Designing a minibinder against an Eikenella Cro/CI family regulator

A phenylalanine on a strand of the target was the landmark of this site, its ring contacted by both a strand and a helix of the starting binder. The target was a Cro/CI family transcriptional regulator from Eikenella, and the binder an 84-residue minibinder. Every structure and binding outcome here was computed, and none was measured.

Target sequence: MEKVPLLEYARKNGQYRTAKDLKISQGAVSKAISSGRNIFVYHKNGKLFAEEIRAFPVARHERREVG

Starting binder: DEEEYILIIRIEADEDDDNVNIRVTVYDPQGNPIFYFSVSFKYYDDDDGDGDDDYGYFDDYLDIYEAFERWLQRELRRELRKRR

A model of the two together, with the target as the first chain:
Amino acid sequence: MEKVPLLEYARKNGQYRTAKDLKISQGAVSKAISSGRNIFVYHKNGKLFAEEIRAFPVARHERREVG
Amino acid sequence: DEEEYILIIRIEADEDDDNVNIRVTVYDPQGNPIFYFSVSFKYYDDDDGDGDDDYGYFDDYLDIYEAFERWLQRELRRELRKRR
Repeated sequence: MEKVPLLEYARKNGQYRTAKDLKISQGAVSKAISSGRNIFVYHKNGKLFAEEIRAFPVARHERREVG
Repeated sequence: DEEEYILIIRIEADEDDDNVNIRVTVYDPQGNPIFYFSVSFKYYDDDDGDGDDDYGYFDDYLDIYEAFERWLQRELRRELRKRR
């Protein structure tokens, strides 16, 4: 199982083909790449997967307000 | 003073090309899975030509994911408040 960064996948196949493979618009592919999203593409069990790993910062209200 | 949670967002495009599944797993900073969502929607491969894209046609599931992110932030805050 090999994960390929979306940017690398699009370079090899073209953004239009990448969009078709992922069933999204070409504009979404372009936006994802230009925004620097951490997306990987891979095949598993005959299906195409894309996965994104994001840091999700949550503000911690460190004091439990009595409420 | 912020904690970083990790989202793994999996987008599964079905080969029968009627459905796209988005699976989101949220991990706490220690790597434990705490939250799981999945959504499904139908794929449309062209704009229908009447120009009403703002009425919720999702031909771009990354845009669905942006709308979903605000909802997800809200839900995560609710869950974390419950845990404390």

The binder's first strand paired through backbone hydrogen bonds with the target strand running from L48 to V58. Its helix lay against target R54, F56 and V58, while its loops reached the region around target K23 and I24. Each design added mutations to the template, meaning the best design so far.

1. The L7V and Y43V design was predicted to bind about as well as the starting template. In the first strand, V7 kept the backbone bond to target R54 and the packing against F56. Loop residue 43 lost its hold on target K23 and I24, but new contacts elsewhere may have compensated.

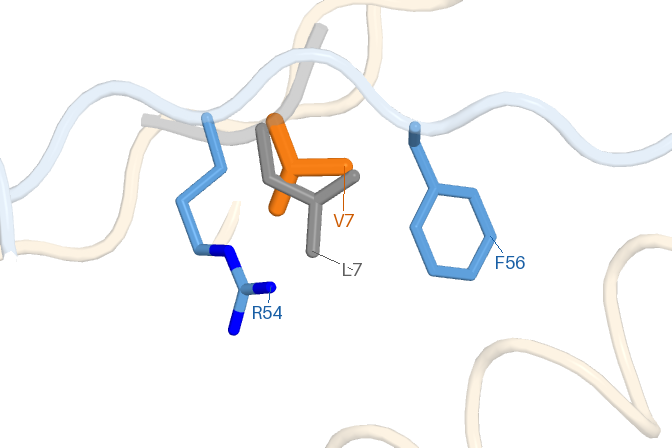
L7V beside target R54 and F56, with the old side chain gray, the new one orange and target residues blue. The close-ups each come from a single predicted structure, whose polar contacts are dashed; some don't hold up in repeat predictions, and the text doesn't count them.

2. With I11A and A13I, the binder was predicted to bind more strongly, and it became the template. Both strand positions kept their backbone bonds. A11 gave up packing on target A50, whereas I13 reached target L22, L48 and F49 in addition to K23. The larger hydrophobic side chain plausibly filled space that alanine had left empty, although neither mutation was tested alone.

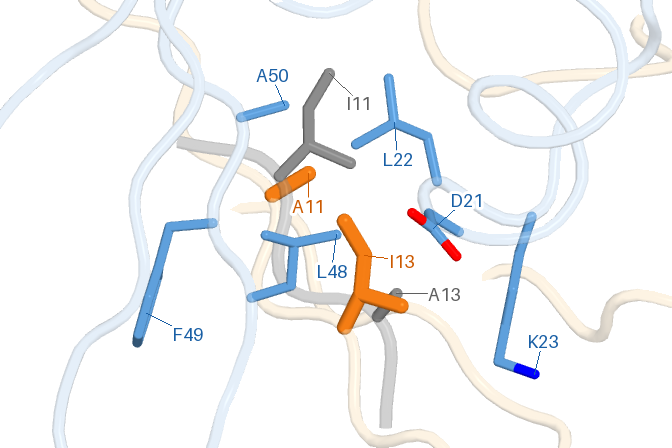
A13I and I11A with target D21, L22, K23, L48, F49 and A50.

3. E15A and D60F: modelled binding deteriorated sharply. Loop residue 15 only grazed the target before and after. Binder D60 had rested against target I24 and A28, but F60 found no stable contact, and the binder shifted position. The loop site may not have accommodated a bulky ring in place of a small polar group.

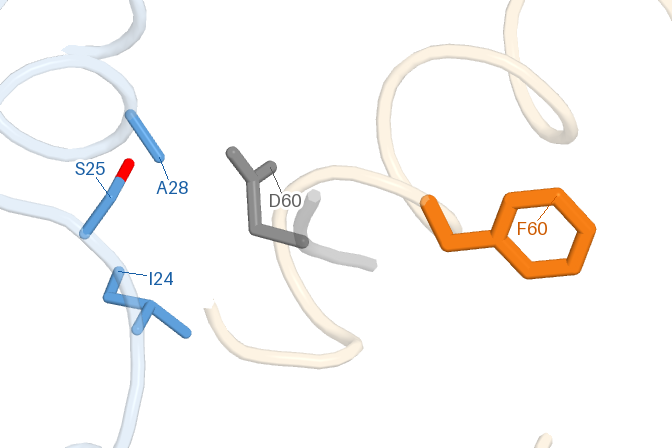
D60F near target I24, S25 and A28.

4. Introducing D45Y and L62A gave no real shift in predicted binding. Binder D45 had formed a salt bridge with target K20, and binder L62 had contacted target I24, A28, R37 and I39. All these loop contacts disappeared, suggesting that they were dispensable or offset by binder F58 settling against target I24.

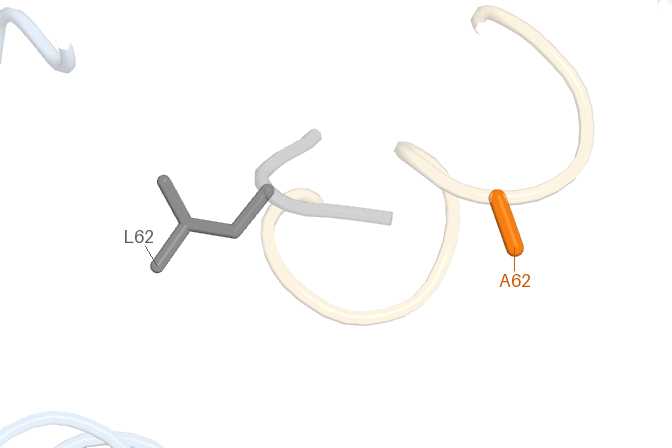
L62A, with the old binder laid onto the new pose.

5. Where E15S and L76M were made, computed affinity was preserved, and the template stood. Loop residue 15 still only brushed target K23. In the helix, M76 lost contact with target V58 but stayed on F56, so a flexible hydrophobic side chain seemed an adequate substitute for leucine.

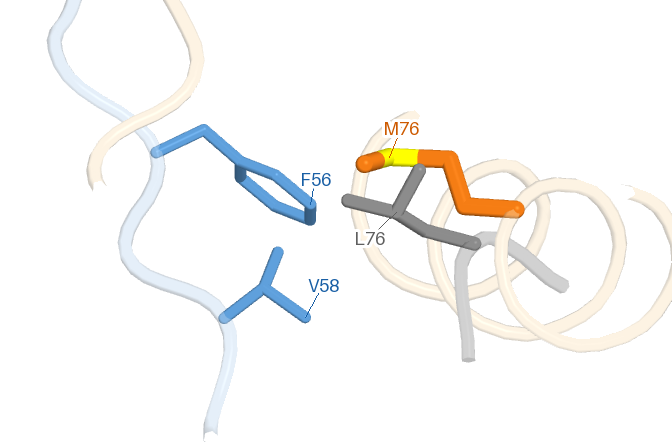
L76M beside target F56 and V58.

6. In the presence of E3L and Y5F, modelled binding appeared enhanced, and both mutations were carried forward. The two strand residues kept their backbone bonds, though position 3 stopped packing on target R60 and position 5 on target F56. Elsewhere, binder Y65 gained a hydrogen bond to target R54, and binder E69 met target F56. The benefit may have come indirectly through these helix contacts.

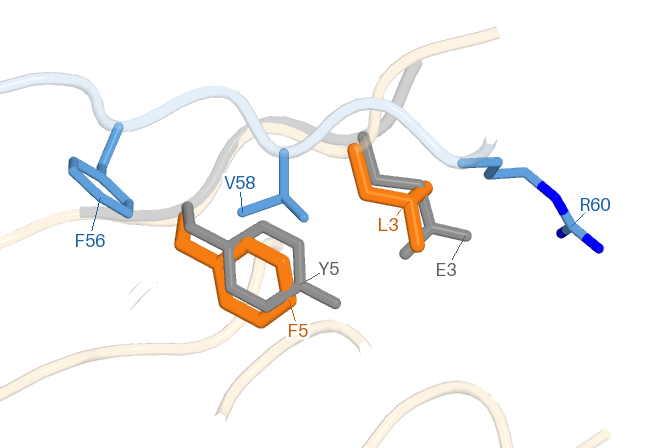
Y5F and E3L with target F56, V58 and R60.

7. The D1Q and F5V design was predicted to bind worse than the new template. At the binder's terminus, Q1 lost the salt bridge and backbone bond to target R60. The shorter V5 packed on target F56 instead of V58, and binder L3 lost its backbone bond to V58. This end of the strand pairing seemed to fray.

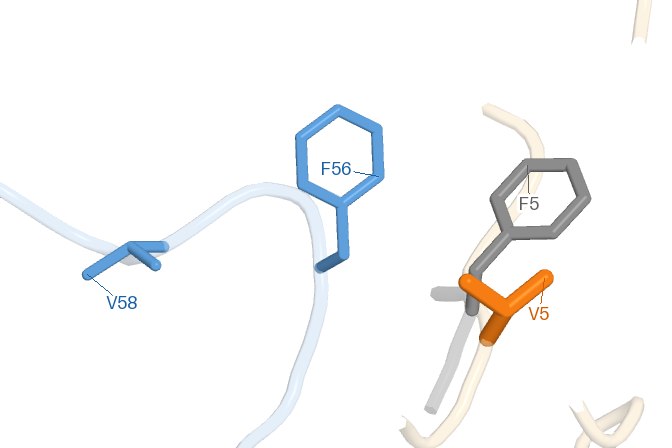
F5V beside target F56 and V58.

8. With D18M and L76N, the binder was expected to bind more weakly. Loop residue 18 made no lasting target contact in either form. Binder L76 had covered target F56 and V58, whereas N76 engaged neither, probably because a short polar amide suited that nonpolar patch poorly.

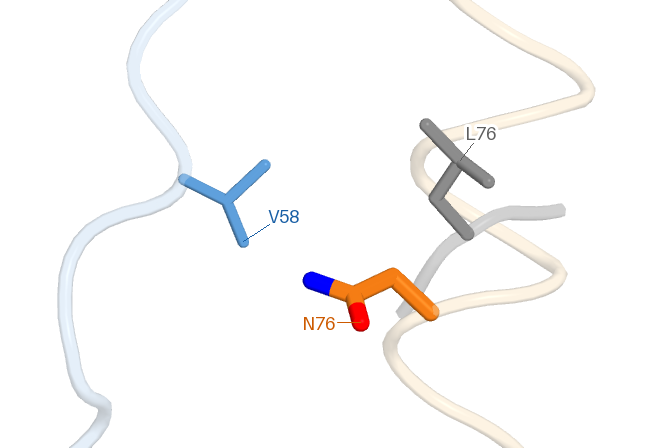
L76N near target V58, with the old binder laid onto the new pose.

9. F5L and A11M: predicted binding deteriorated. L5 kept its backbone bond but no longer packed on target V58. M11 gained packing on target A50, while its binder neighbour R10 lost contacts with target Y42 and F49. Either strand mutation could have been responsible.

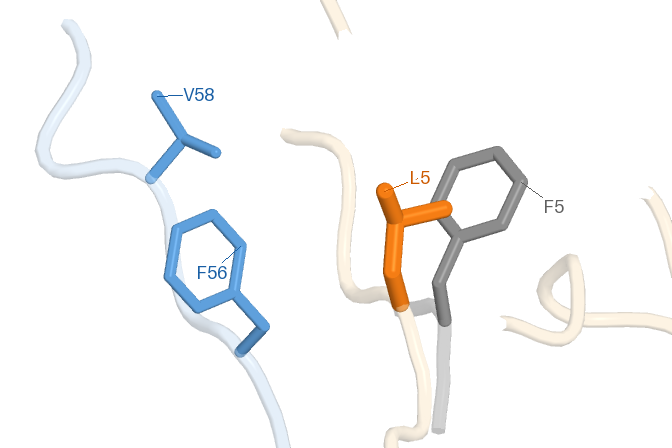
F5L beside target F56 and V58.

10. Introducing F5L with Y65F brought a decline in computed binding. This time L5 retained the contact with target V58. In the helix, F65 lacked the hydroxyl that had let tyrosine hydrogen bond to target R54, and it only skimmed R37 and R54. That loss was a plausible cause, but F5L, shared with the previous design, could not be excluded.

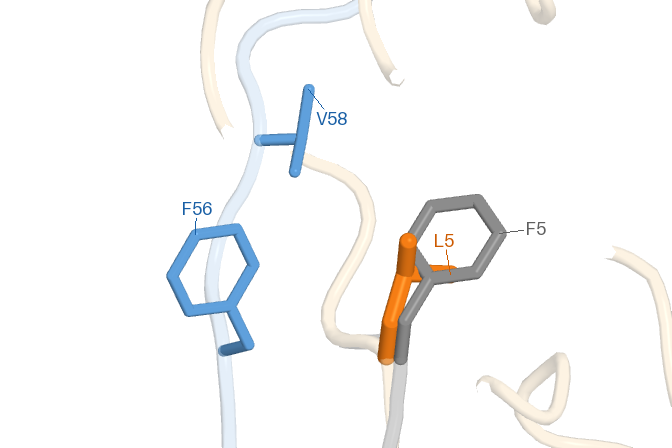
F5L with target F56 and V58.

11. Where L7E and L80I were made, predicted affinity fell steeply. The binder could not be placed reliably, so its new contacts were unknown. Helix residue L80 had scarcely reached target V58, whereas strand residue L7 had lain against target F56. A charge beside that ring was the likelier problem, since nonpolar valine had been tolerated there.

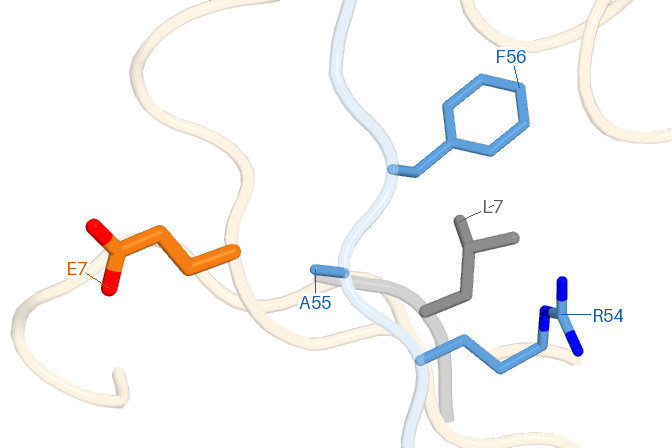
L7E with target R54, A55 and F56, the variant laid onto the earlier design's pose.

12. In the presence of D1S and I9L, modelled binding appeared stronger, and this design became the template. S1 kept the backbone bond to target R60 without the salt bridge, and strand residue L9 kept the backbone bond to target E52. Binder Y65 lost its hydrogen bond to target R54. These contacts did not explain the gain.

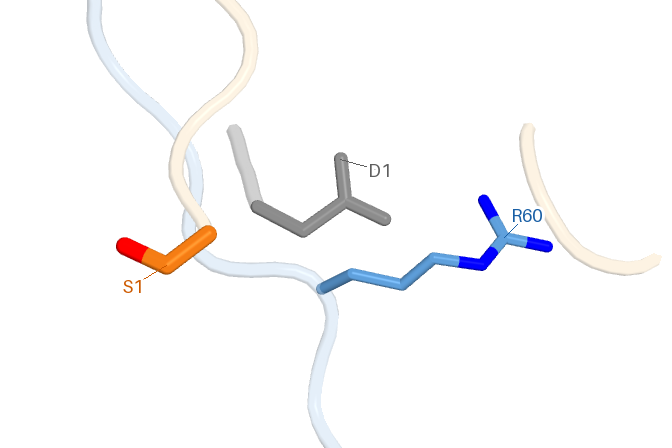
D1S beside target R60.

13. The S1Y and Y55M design was predicted to bind worse than this template. Loop residue 55 had no persistent target contact before or after. Y1 lost the backbone bond to target R60 and merely brushed it and A59, suggesting that a large ring fitted poorly at the end of the paired strands.

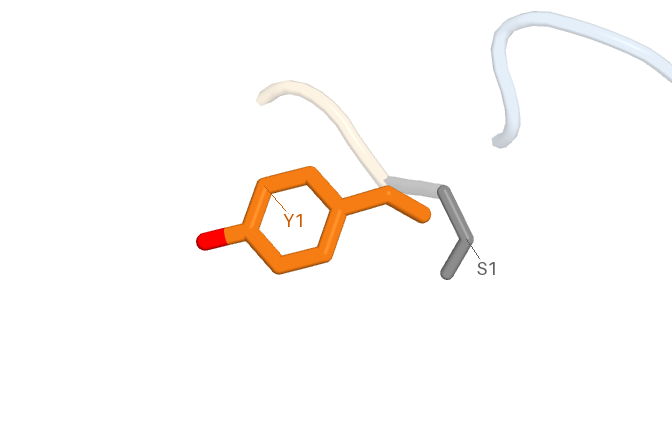
S1Y at the binder's amino terminus.

14. With E15A and L76V, the binder was expected to bind far more weakly. Loop residue A15 packed on target K23. V76 still touched target F56 but not V58, and binder S1 and L3 lost their backbone bonds to the target. Valine's short reach and low helix propensity offered an explanation, although E15A had also featured in the steep decline of design 3.

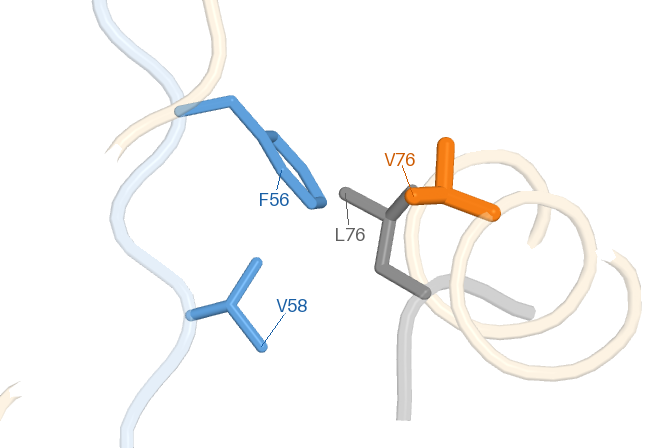
L76V beside target F56 and V58.

15. Q30E and L62D: computed binding deteriorated greatly. Loop residue 30 never engaged the target steadily. D62 lost leucine's contacts with target I24, R37 and I39, and the binder moved. Because alanine had been tolerated at position 62, the cost probably came more from placing a charge near the two isoleucines than from removing leucine.

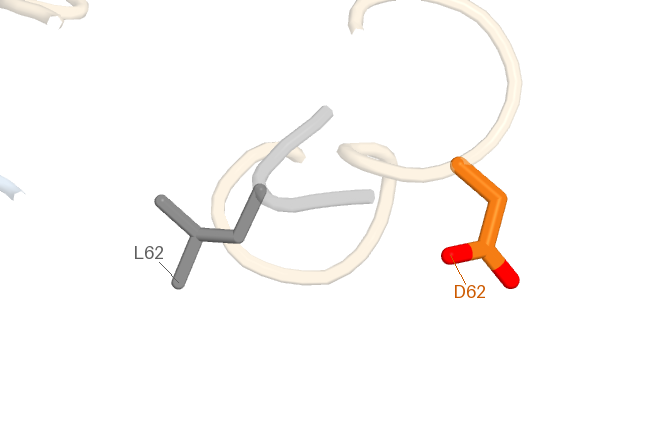
L62D, with the old binder laid onto the new pose.

16. Introducing L76Q and L80F produced a large decline in predicted binding. Q76 lost the packing on target F56 and V58, and F80 lost a marginal contact with target R60. As with asparagine, a polar side chain at position 76 seemed unable to hold the helix against this patch, though the effect of L80F was not separated.

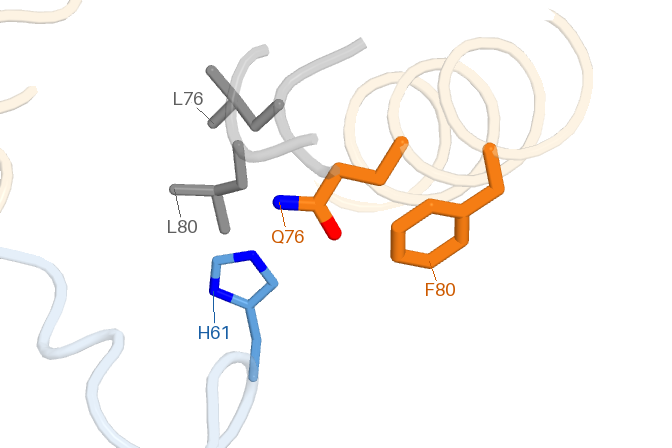
L76Q and L80F near target H61, with the old binder laid onto the new pose.

Design 12 was the best overall. It carried D1S, E3L, Y5F, I9L, I11A and A13I, and was predicted to bind far better than the start, with a confidently modelled interface.

Final binder: SELEFILILRAEIDEDDDNVNIRVTVYDPQGNPIFYFSVSFKYYDDDDGDGDDDYGYFDDYLDIYEAFERWLQRELRRELRKRR

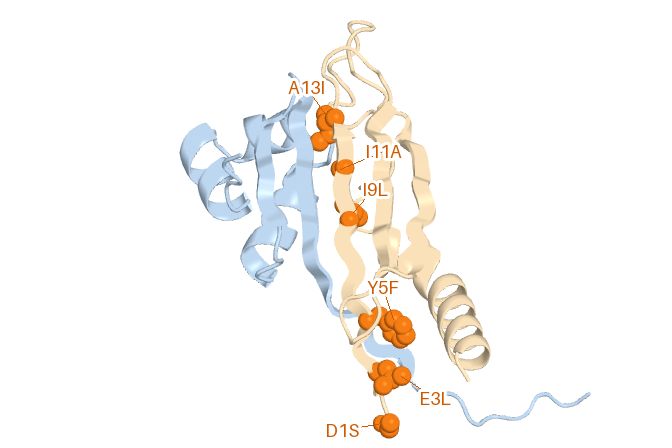
The final complex, with the target pale blue, the binder pale orange and the side chains changed from the start as orange spheres.

The predictions favored a binder strand paired continuously with the target from L48 to R60. Along it, they favored a small residue at binder position 1, phenylalanine at 5 against target V58, and a nonpolar residue at 7 against target F56. Alanine at 11 worked with isoleucine at 13, which reached target L22, K23 and L48. The leucines at 3 and 9 arrived in improved designs but showed only backbone contacts. Because mutations came in pairs, each individual preference remained an inference.

On the binder's helix, the predictions favored leucine or methionine at 76 over target F56, and keeping tyrosine at 65 near target E52 and R54. In the loop facing target I24, they favored aspartate at 60 and a nonpolar residue at 62. The binder changes to avoid were negative charge at 7 or 62, a bulky ring at 1 or 60, a smaller aliphatic residue at 5, and a polar or shortened side chain at 76.